The target was a rhodanese-like domain-containing protein from Ilyomonas limi.

Target sequence: MRPAITKQEVQLLQQTNASVKMVDIRAIEEYEKQHIPRVMNIPAEHLNDNLIVFDREDIIVCICTHGKERSQQAAELLYHQGFKNTFYLLGGTAGWLNQETPLAKASTDISLLHLEAAMNNREN

Starting nanobody sequence, numbered sequentially along the chain: QVQLVESGGGLVQAGGSLRLSCAASGRTFSLKAMGWFRQAQGKEREFVATIQLSDGATYYTNSVKGRFTISRDDATNTVYLQMNSLKPEDTAIYYCAAGNSDHRVYGFFAEYMEYWGQGTQVTVSS

This is the structural model for those sequences.
């Protein structure tokens, strides 16, 4: 299963020279009703036909409405096609467009296990 | 087990330069990324620069791009941070960090880095 990425993590990456490609994998009708600004739409059934929009070093963030099975499956598909830096957006379009979770809380909610493991390795 | 040893910090006037070094020892064959984070007084630790050891790709936070350069010695597991055109806002403790993850993104976030140096103070006076 591909890992999630938070809005706060995406926004931090956007303050670097990293190449971040956000893709909304919903049907065009869902995308046109409401989507994250400036995010491209490639419906999931067309991902394999549109891989040329991605470079291998891109950090790719797959987005559906709530960040559940559809975006996880899209991220998995891209990973198996050779895009090793692929993630799905936690909370999806709905989470991004609602009040953002404070950075400290979002890090705690999403990264608790990884943070604790990193701190333990660092201290051990 | 990997150990990271930093050097090169100090006091410098604005506009000056410093070069930080970070030497890695131990089980370094597993390292996939090395980089620099900094923490100013009263602020959270922030990403500065990272280098992917497999392909040499380098990444920088926007506030240091064009002024700082991360590089590595091809013969050793030593990375450098060349810091030019220093500003008082660059004043911080600088930490070297290293990680084992194949995921390029993890080199941008402190919580995903497995190994840390003790830090070296950089102070930029006006």
């Amino acid at each position: 299963m591909r890992p999630a990425i938070t809005k706060q993590e995406v926004q931090l990456l956007q303050q670097t020279n990293a190449s971040v490609k956000m893709v909304d994998i919903r049907a065009i009708e869902e995308y046109e009703k409401q989507h994250i600004p400036r995010v491209m739409n490639i419906p999931a059934e067309h991902l394999n036909d549109n891989l040329i929009v991605f470079d291998r070093e891109d950090i790719i963030v797959c987005i559906c409405t709530h960040g559940k099975e559809r975006s996880q499956q899209a991220a998995e598909l891209l990973y198996h096609q050779g895009f090793k830096n692929t993630f799905y957006l936690l909370g999806g379009t709905a989470g991004w467009l609602n009040q953002e979770t404070p950075l400290a809380k979002a890090s705690t909610d999403i990264s608790l296990l990884h943070l604790e493991a990193a701190m333990n390795n660092r201290e051990n | 087990q990997v150990q990271l040893v930093e050097s090169g910090g100090g006091l410098v006037q604005a506009g000056g330069s410093l070069r930080l070094s970070c030497a890695a020892s131990g089980r370094t064959f597993s390292l996939k990324a090395m980089g620099w984070f900094r923490q100013a007084q009263g602020k959270e630790r922030e990403f500065v620069a990272t280098i992917q050891l497999s392909d040499g790709a380098t990444y920088y936070t926007n506030s240091v791009k064009g002024r700082f350069t991360i590089s590595r010695d091809d013969a050793t597991n030593t990375v450098y941070l060349q810091m030019n055109s220093l500003k008082p806002e660059d004043t911080a403790i600088y930490y070297c960090a290293a990680g084992n993850s194949d995921h390029r993104v993890y080199g941008f976030f402190a919580e995903y880095m497995e190994y840390w140096g003790q830090g070296t103070q950089v102070t930029v006076s006006s």

All structures and binding outcomes were predictions, with no experimental measurements behind them.

The first candidate carried H103N+R104L in CDR3; predicted affinity increased relative to the starting nanobody. Arg104 had touched target Asn85 and hydrogen-bonded to it through the backbone, whereas Leu104 packed against both Asn85 and Ile59. Asn103 rested on target Phe87, replacing the histidine's glancing contacts. Added nonpolar contact may have helped, and this candidate became the incumbent.

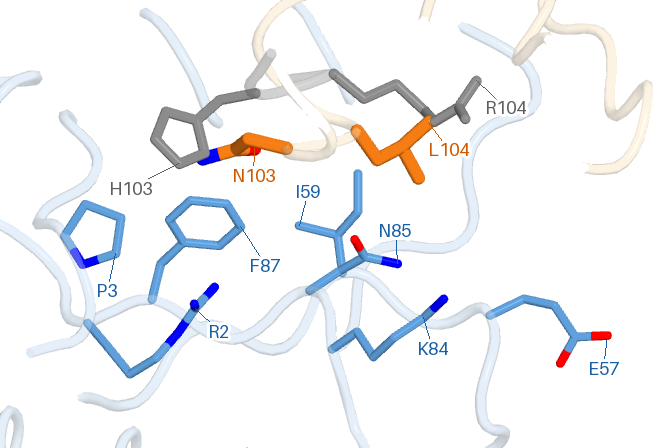
H103N+R104L near target Ile59, Asn85 and Phe87, with old side chains gray, new ones orange and target residues blue. Dashes in these pictures mark polar contacts in a single prediction; the discussion ignores those that don't recur across predictions.

Per the model, Y59P+Y106W+F108R+Y112W probably impaired recognition severely, and no reliable complex emerged. In the incumbent, CDR2 Tyr59 lay against target Asn17 and Ala18, and CDR3 Phe108 against Leu13, Thr16 and Ala18. Arginine plausibly suited that uncharged patch poorly, although no substitution was isolated.

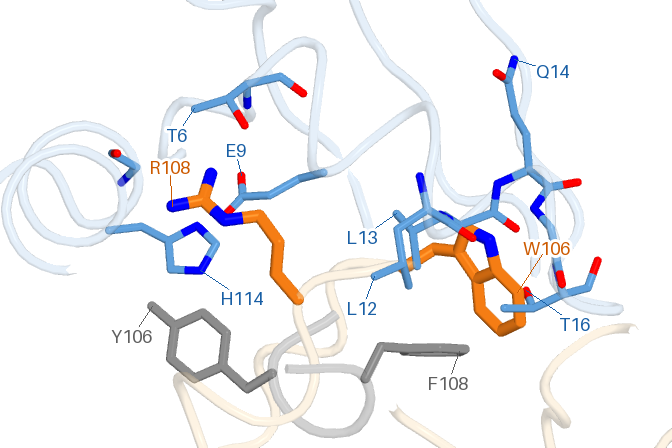
Y106W+F108R overlaid on the earlier pose, near target Leu12, Leu13 and Thr16.

The main finding for L104Y+E111H was that it weakened the predicted interaction. Tyr104 kept the leucine's packing and added a hydrogen bond to the target Glu57 backbone, while CDR3 His111 grazed target Glu9. However, the pose shifted, and binder Asn103 lost its packing on target Phe87, as did Tyr112 its hydrogen bond to target Glu9.

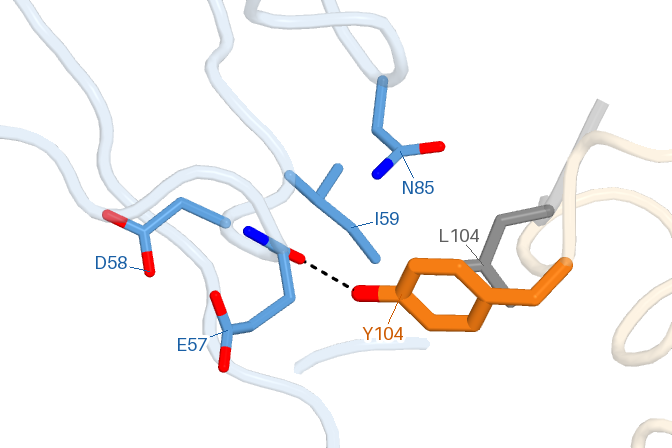
L104Y beside target Glu57, Ile59 and Asn85.

For Y59N+F109Y, the computed call was far worse, with no dependable binding mode. CDR3 Phe109 had nestled against target Glu9, Leu12 and Leu13, where an added hydroxyl might be costly to bury. Removing the binder's Tyr59 ring could also have contributed.

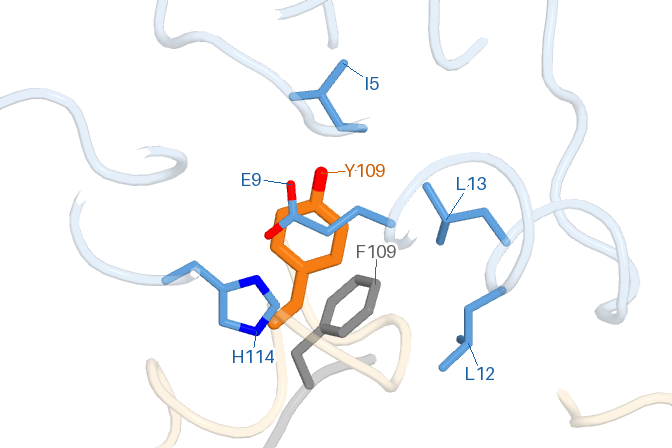
F109Y overlaid on the earlier pose, near target Glu9, Leu12 and Leu13.

For the Y59G+Y106E+F108V+F109W candidate, predicted binding strength shrank sharply, and the nanobody could not be placed reliably. Two rings that packed along the target's Leu13 to Ala18 stretch were removed and another was enlarged, which probably spoiled the fit.

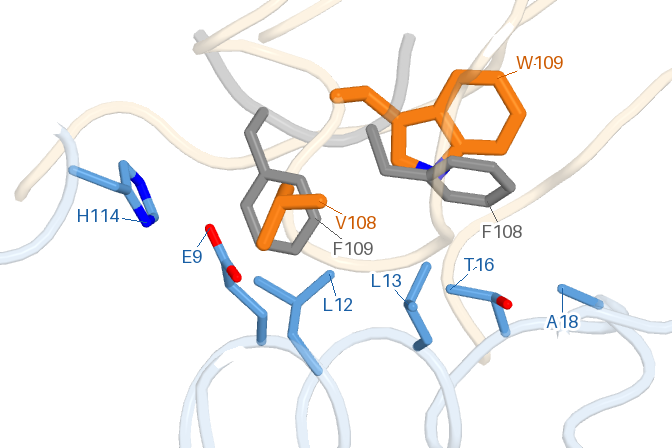
F108V+F109W overlaid on the earlier pose, near target Leu12, Leu13, Thr16 and Ala18.

Given Q52R+N100L+D102S+L104Y, predicted binding rose. In CDR2, Arg52 formed a salt bridge with target Glu57, where glutamine had made no lasting contact. Tyr104 again bonded to that glutamate's backbone, while Ser102 brushed target Asn120 and Leu100 had no stable partner. In the shifted pose, binder Val105 gained packing on target Asn85 and Asn103 lost it on Phe87. The salt bridge may explain why this Tyr104 combination fared better than the earlier one. All four substitutions were carried forward.

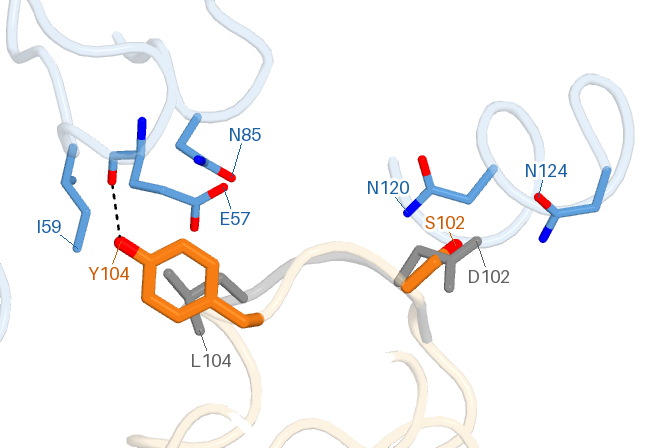
D102S+L104Y near target Glu57, Ile59, Asn85 and Asn120, with the old binder overlaid on the new pose.

The next candidate carried S101P+E111K in CDR3; predicted affinity decreased relative to the incumbent. Neither original residue had steadily engaged the target. Lys111 only skimmed target Glu9, and binder Asn103 gained a hydrogen bond to target Asn85, so the contacts did not explain the decline.

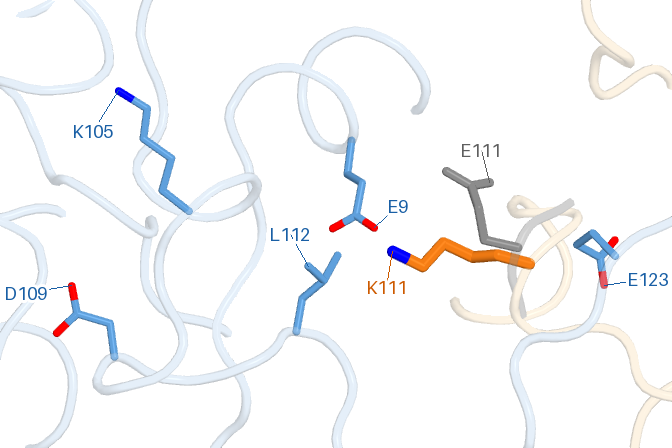
E111K near target Glu9.

According to the model, F109Y+Y112L probably damaged recognition badly, leaving no credible pose. CDR3 Tyr112 had packed against target Leu113 and hydrogen-bonded to Glu9, a bond that leucine's side chain cannot make. That loss could not be separated from the hydroxyl added at binder position 109.

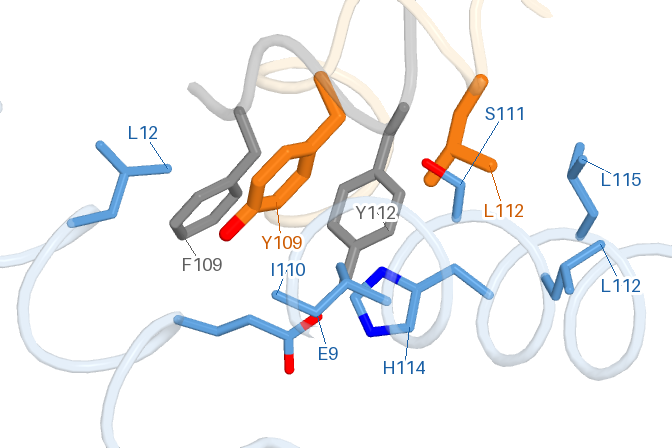
F109Y+Y112L near target Glu9, Leu12 and His114.

The key result for T58I+Y59R+S101T+F109L was a much weaker predicted interaction, without a settled orientation. In CDR2, Thr58 had only grazed target Asn17, and CDR3 Ser101 had no regular partner. Losing the aromatic packing of binder Tyr59 and Phe109 therefore seemed the likelier cause.

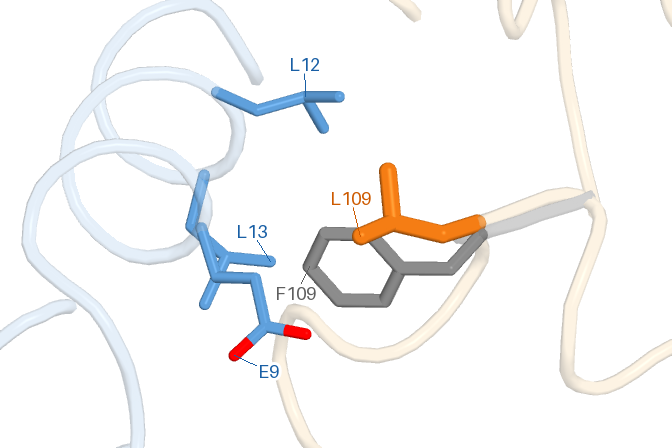
F109L overlaid on the earlier pose, beside target Glu9, Leu12 and Leu13.

K32R+Y104G was called far worse by the model. Neither residue at CDR1 position 32 held a target contact. Gly104 made a backbone hydrogen bond to target Asn85 but surrendered the tyrosine's packing on Ile59 and Asn85 and its bond to Glu57, which probably drove the loss.

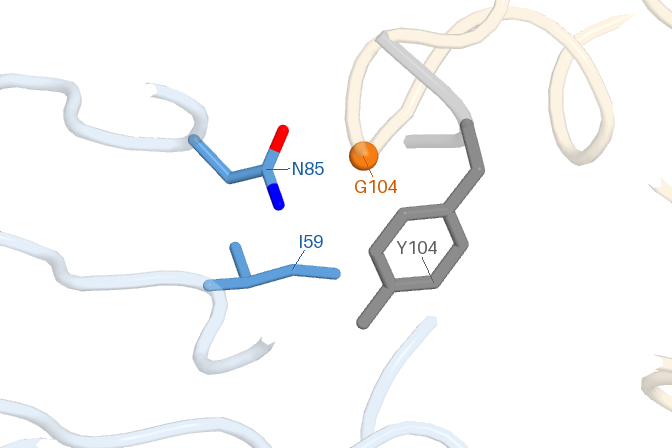
Y104G beside target Ile59 and Asn85, with the old binder overlaid on the new pose.

For K32Y+Y106V, the modelled strength of binding shrank. Binder position 32 remained unengaged. CDR3 Tyr106 had lightly touched target Pro3, Phe87, Leu113 and Glu116; valine lost those contacts, and neighboring Val105 stopped packing on target Asn85. The larger ring may have helped position the loop.

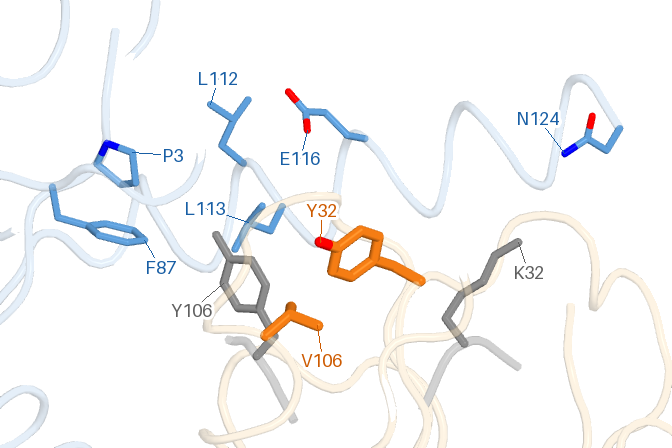
K32Y+Y106V with target Pro3, Phe87, Leu113 and Glu116.

With V105N+Y106R+F109I+Y112F, expected binding dropped steeply, and no trustworthy complex was found. Binder Val105 had sat among target Leu13, Ile59, Asn85 and Phe87, a mostly hydrophobic site likely to disfavor asparagine. The same candidate also lost the Phe109 ring and the Tyr112 hydroxyl, so the cause remained ambiguous.

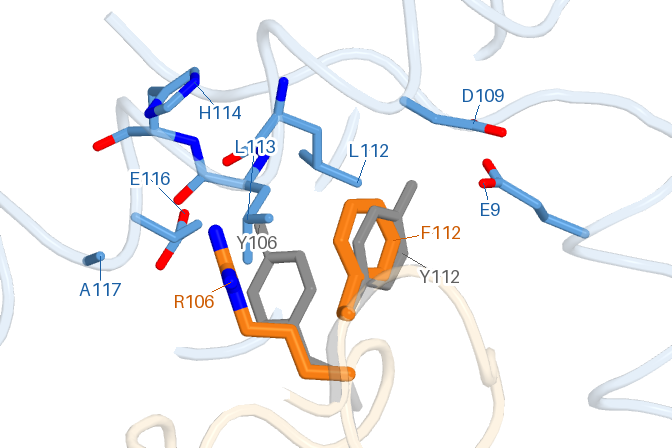
Y106R+Y112F overlaid on the earlier pose, near target Glu9, Leu113 and Glu116.

Another candidate carried S101N+E111H; predicted affinity roughly matched that of the incumbent, which was retained. Asn101 found no partner, His111 brushed target Glu9, and binder Asn103 gained a hydrogen bond to the target Lys84 backbone. Both substitutions appeared tolerable at these peripheral positions.

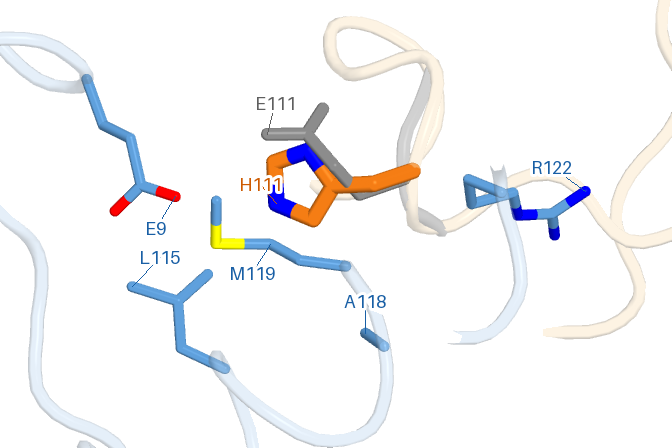
E111H near target Glu9 and Leu115, with the old binder overlaid on the new pose.

Per the model, R52G+N103H+Y106D+F109Y probably impaired recognition greatly, and the binding mode was unresolved. Glycine removed the salt bridge to target Glu57, but three CDR3 substitutions accompanied it, including F109Y, which had already featured in severe losses.

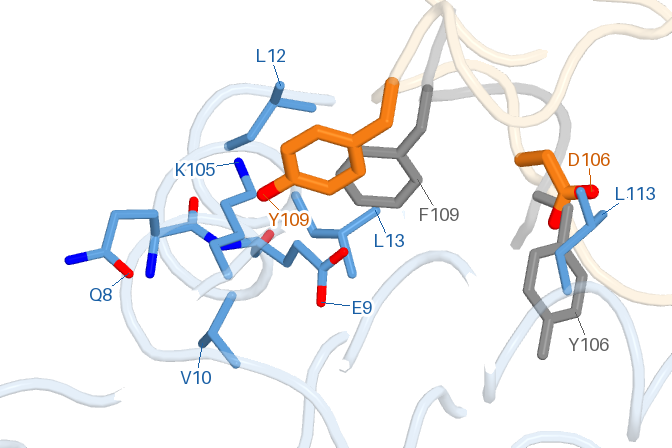
Y106D+F109Y overlaid on the earlier pose, near target Glu9, Leu13 and Leu113.

The central point about N103S+Y106D was that it greatly weakened the computed interaction. Both original residues had made scattered light contacts, of which only a touch between Ser103 and target Phe87 remained. The pose moved, and binder Val105 lost its packing on target Asn85. Aspartate may have been ill suited to the tyrosine's surroundings, which were largely nonpolar and included target Glu116.

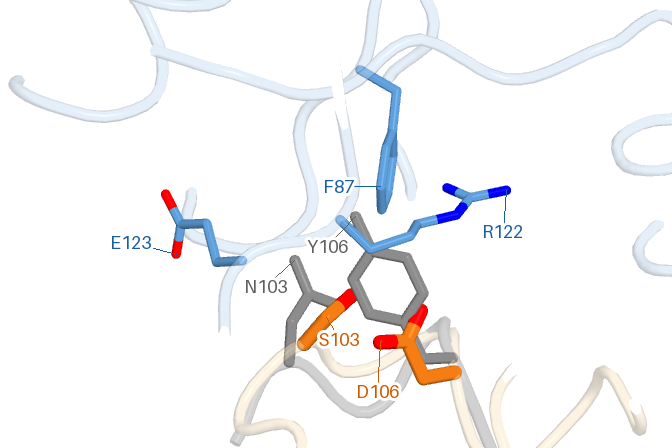
N103S+Y106D with target Phe87, the old binder overlaid on the new pose.

For A33S+G107S, the computed call was better. Neither CDR1 position 33 nor CDR3 position 107 had a persistent target contact before or after. Elsewhere, binder Leu100 gained packing on target Asn121, and binder Glu114 a hydrogen bond to target His114, suggesting an indirect effect on loop shape. Both serines entered the incumbent.

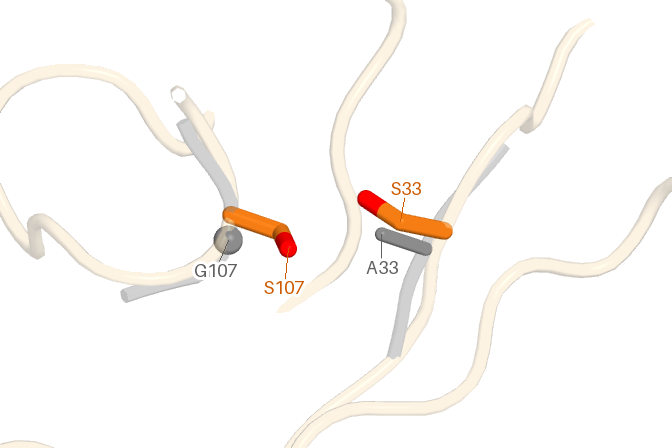
A33S+G107S, with no target residue close enough to be drawn.

For V105F+Y106I, predicted binding strength fell markedly. Phe105 lost the valine's contact with target Leu13, and Ile106 reached only Leu113, whereas tyrosine now also packed on target Ile110. Binder Tyr104 stopped packing on target Asn85, and hydrogen bonds to target Glu9 and His114 disappeared. Phenylalanine may have been too bulky for the valine's site.

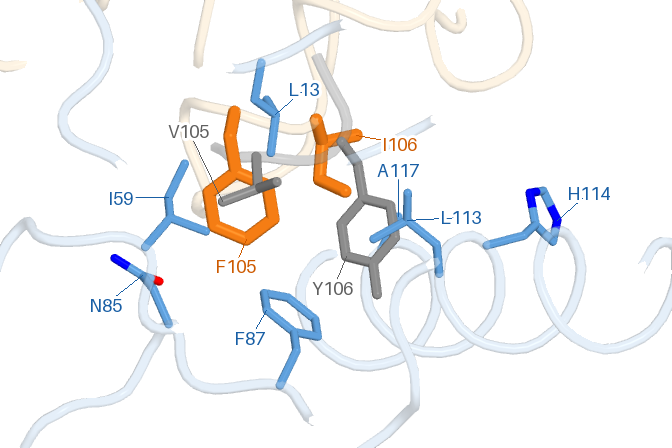
V105F+Y106I near target Leu13, Ile59, Phe87 and Leu113.

Given Y59T+Y106T, modelled binding dropped. The smaller threonines kept packing on target Ala18 and Leu113, respectively, but not on Asn17 and Ile110. The pose shifted, and binder Tyr104 lost its contacts with target Glu57, Ile59 and Asn85. New hydrogen bonds to target Asn17 and Glu116, and packing of binder Tyr112 on Leu113, apparently did not compensate.

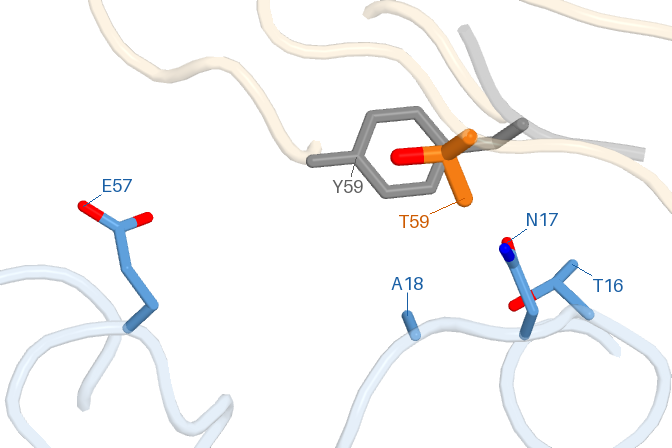
Y59T near target Thr16, Asn17 and Ala18.

The best design overall carried A33S+Q52R+N100L+D102S+H103N+R104Y+G107S. It was predicted to bind far better than the starting nanobody, with a confidently modelled interface.

Final sequence: QVQLVESGGGLVQAGGSLRLSCAASGRTFSLKSMGWFRQAQGKEREFVATIRLSDGATYYTNSVKGRFTISRDDATNTVYLQMNSLKPEDTAIYYCAAGLSSNYVYSFFAEYMEYWGQGTQVTVSS

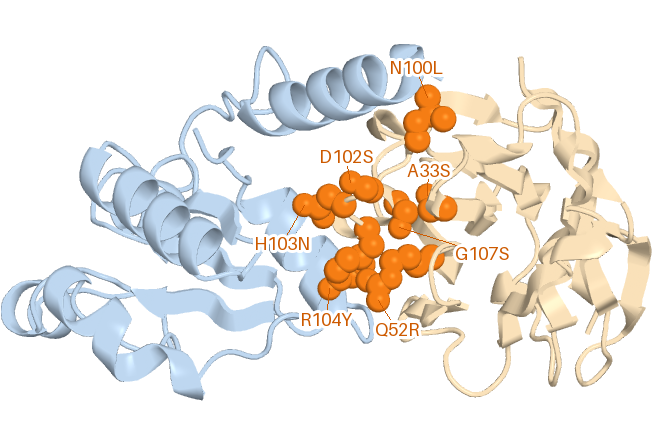
The final complex, with the target pale blue, the binder pale orange and side chains that differ from the start as orange spheres.

Overall, the predictions favored a hydrophobic CDR3 core: a compact Val105 among target Leu13, Ile59 and Phe87, with Phe108 and Phe109 around target Leu13. They also favored binder tyrosines at 59 against target Asn17 and Ala18, at 104 against Glu57, Ile59 and Asn85, at 106 against Ile110 and Leu113, and at 112 bonded to Glu9. Polar support came from binder Arg52 paired with target Glu57, and from framework residues 60 to 62 hydrogen-bonded to target Gln15 and Asn17. Serines at binder positions 33 and 107 were favored as a pair.

The predictions disfavored candidates that replaced the binder's Tyr59, Tyr106, Phe108, Phe109 or Tyr112, reduced position 104 to glycine, or made position 105 polar or bulky. Because every candidate combined substitutions, these preferences for individual positions remained inferences.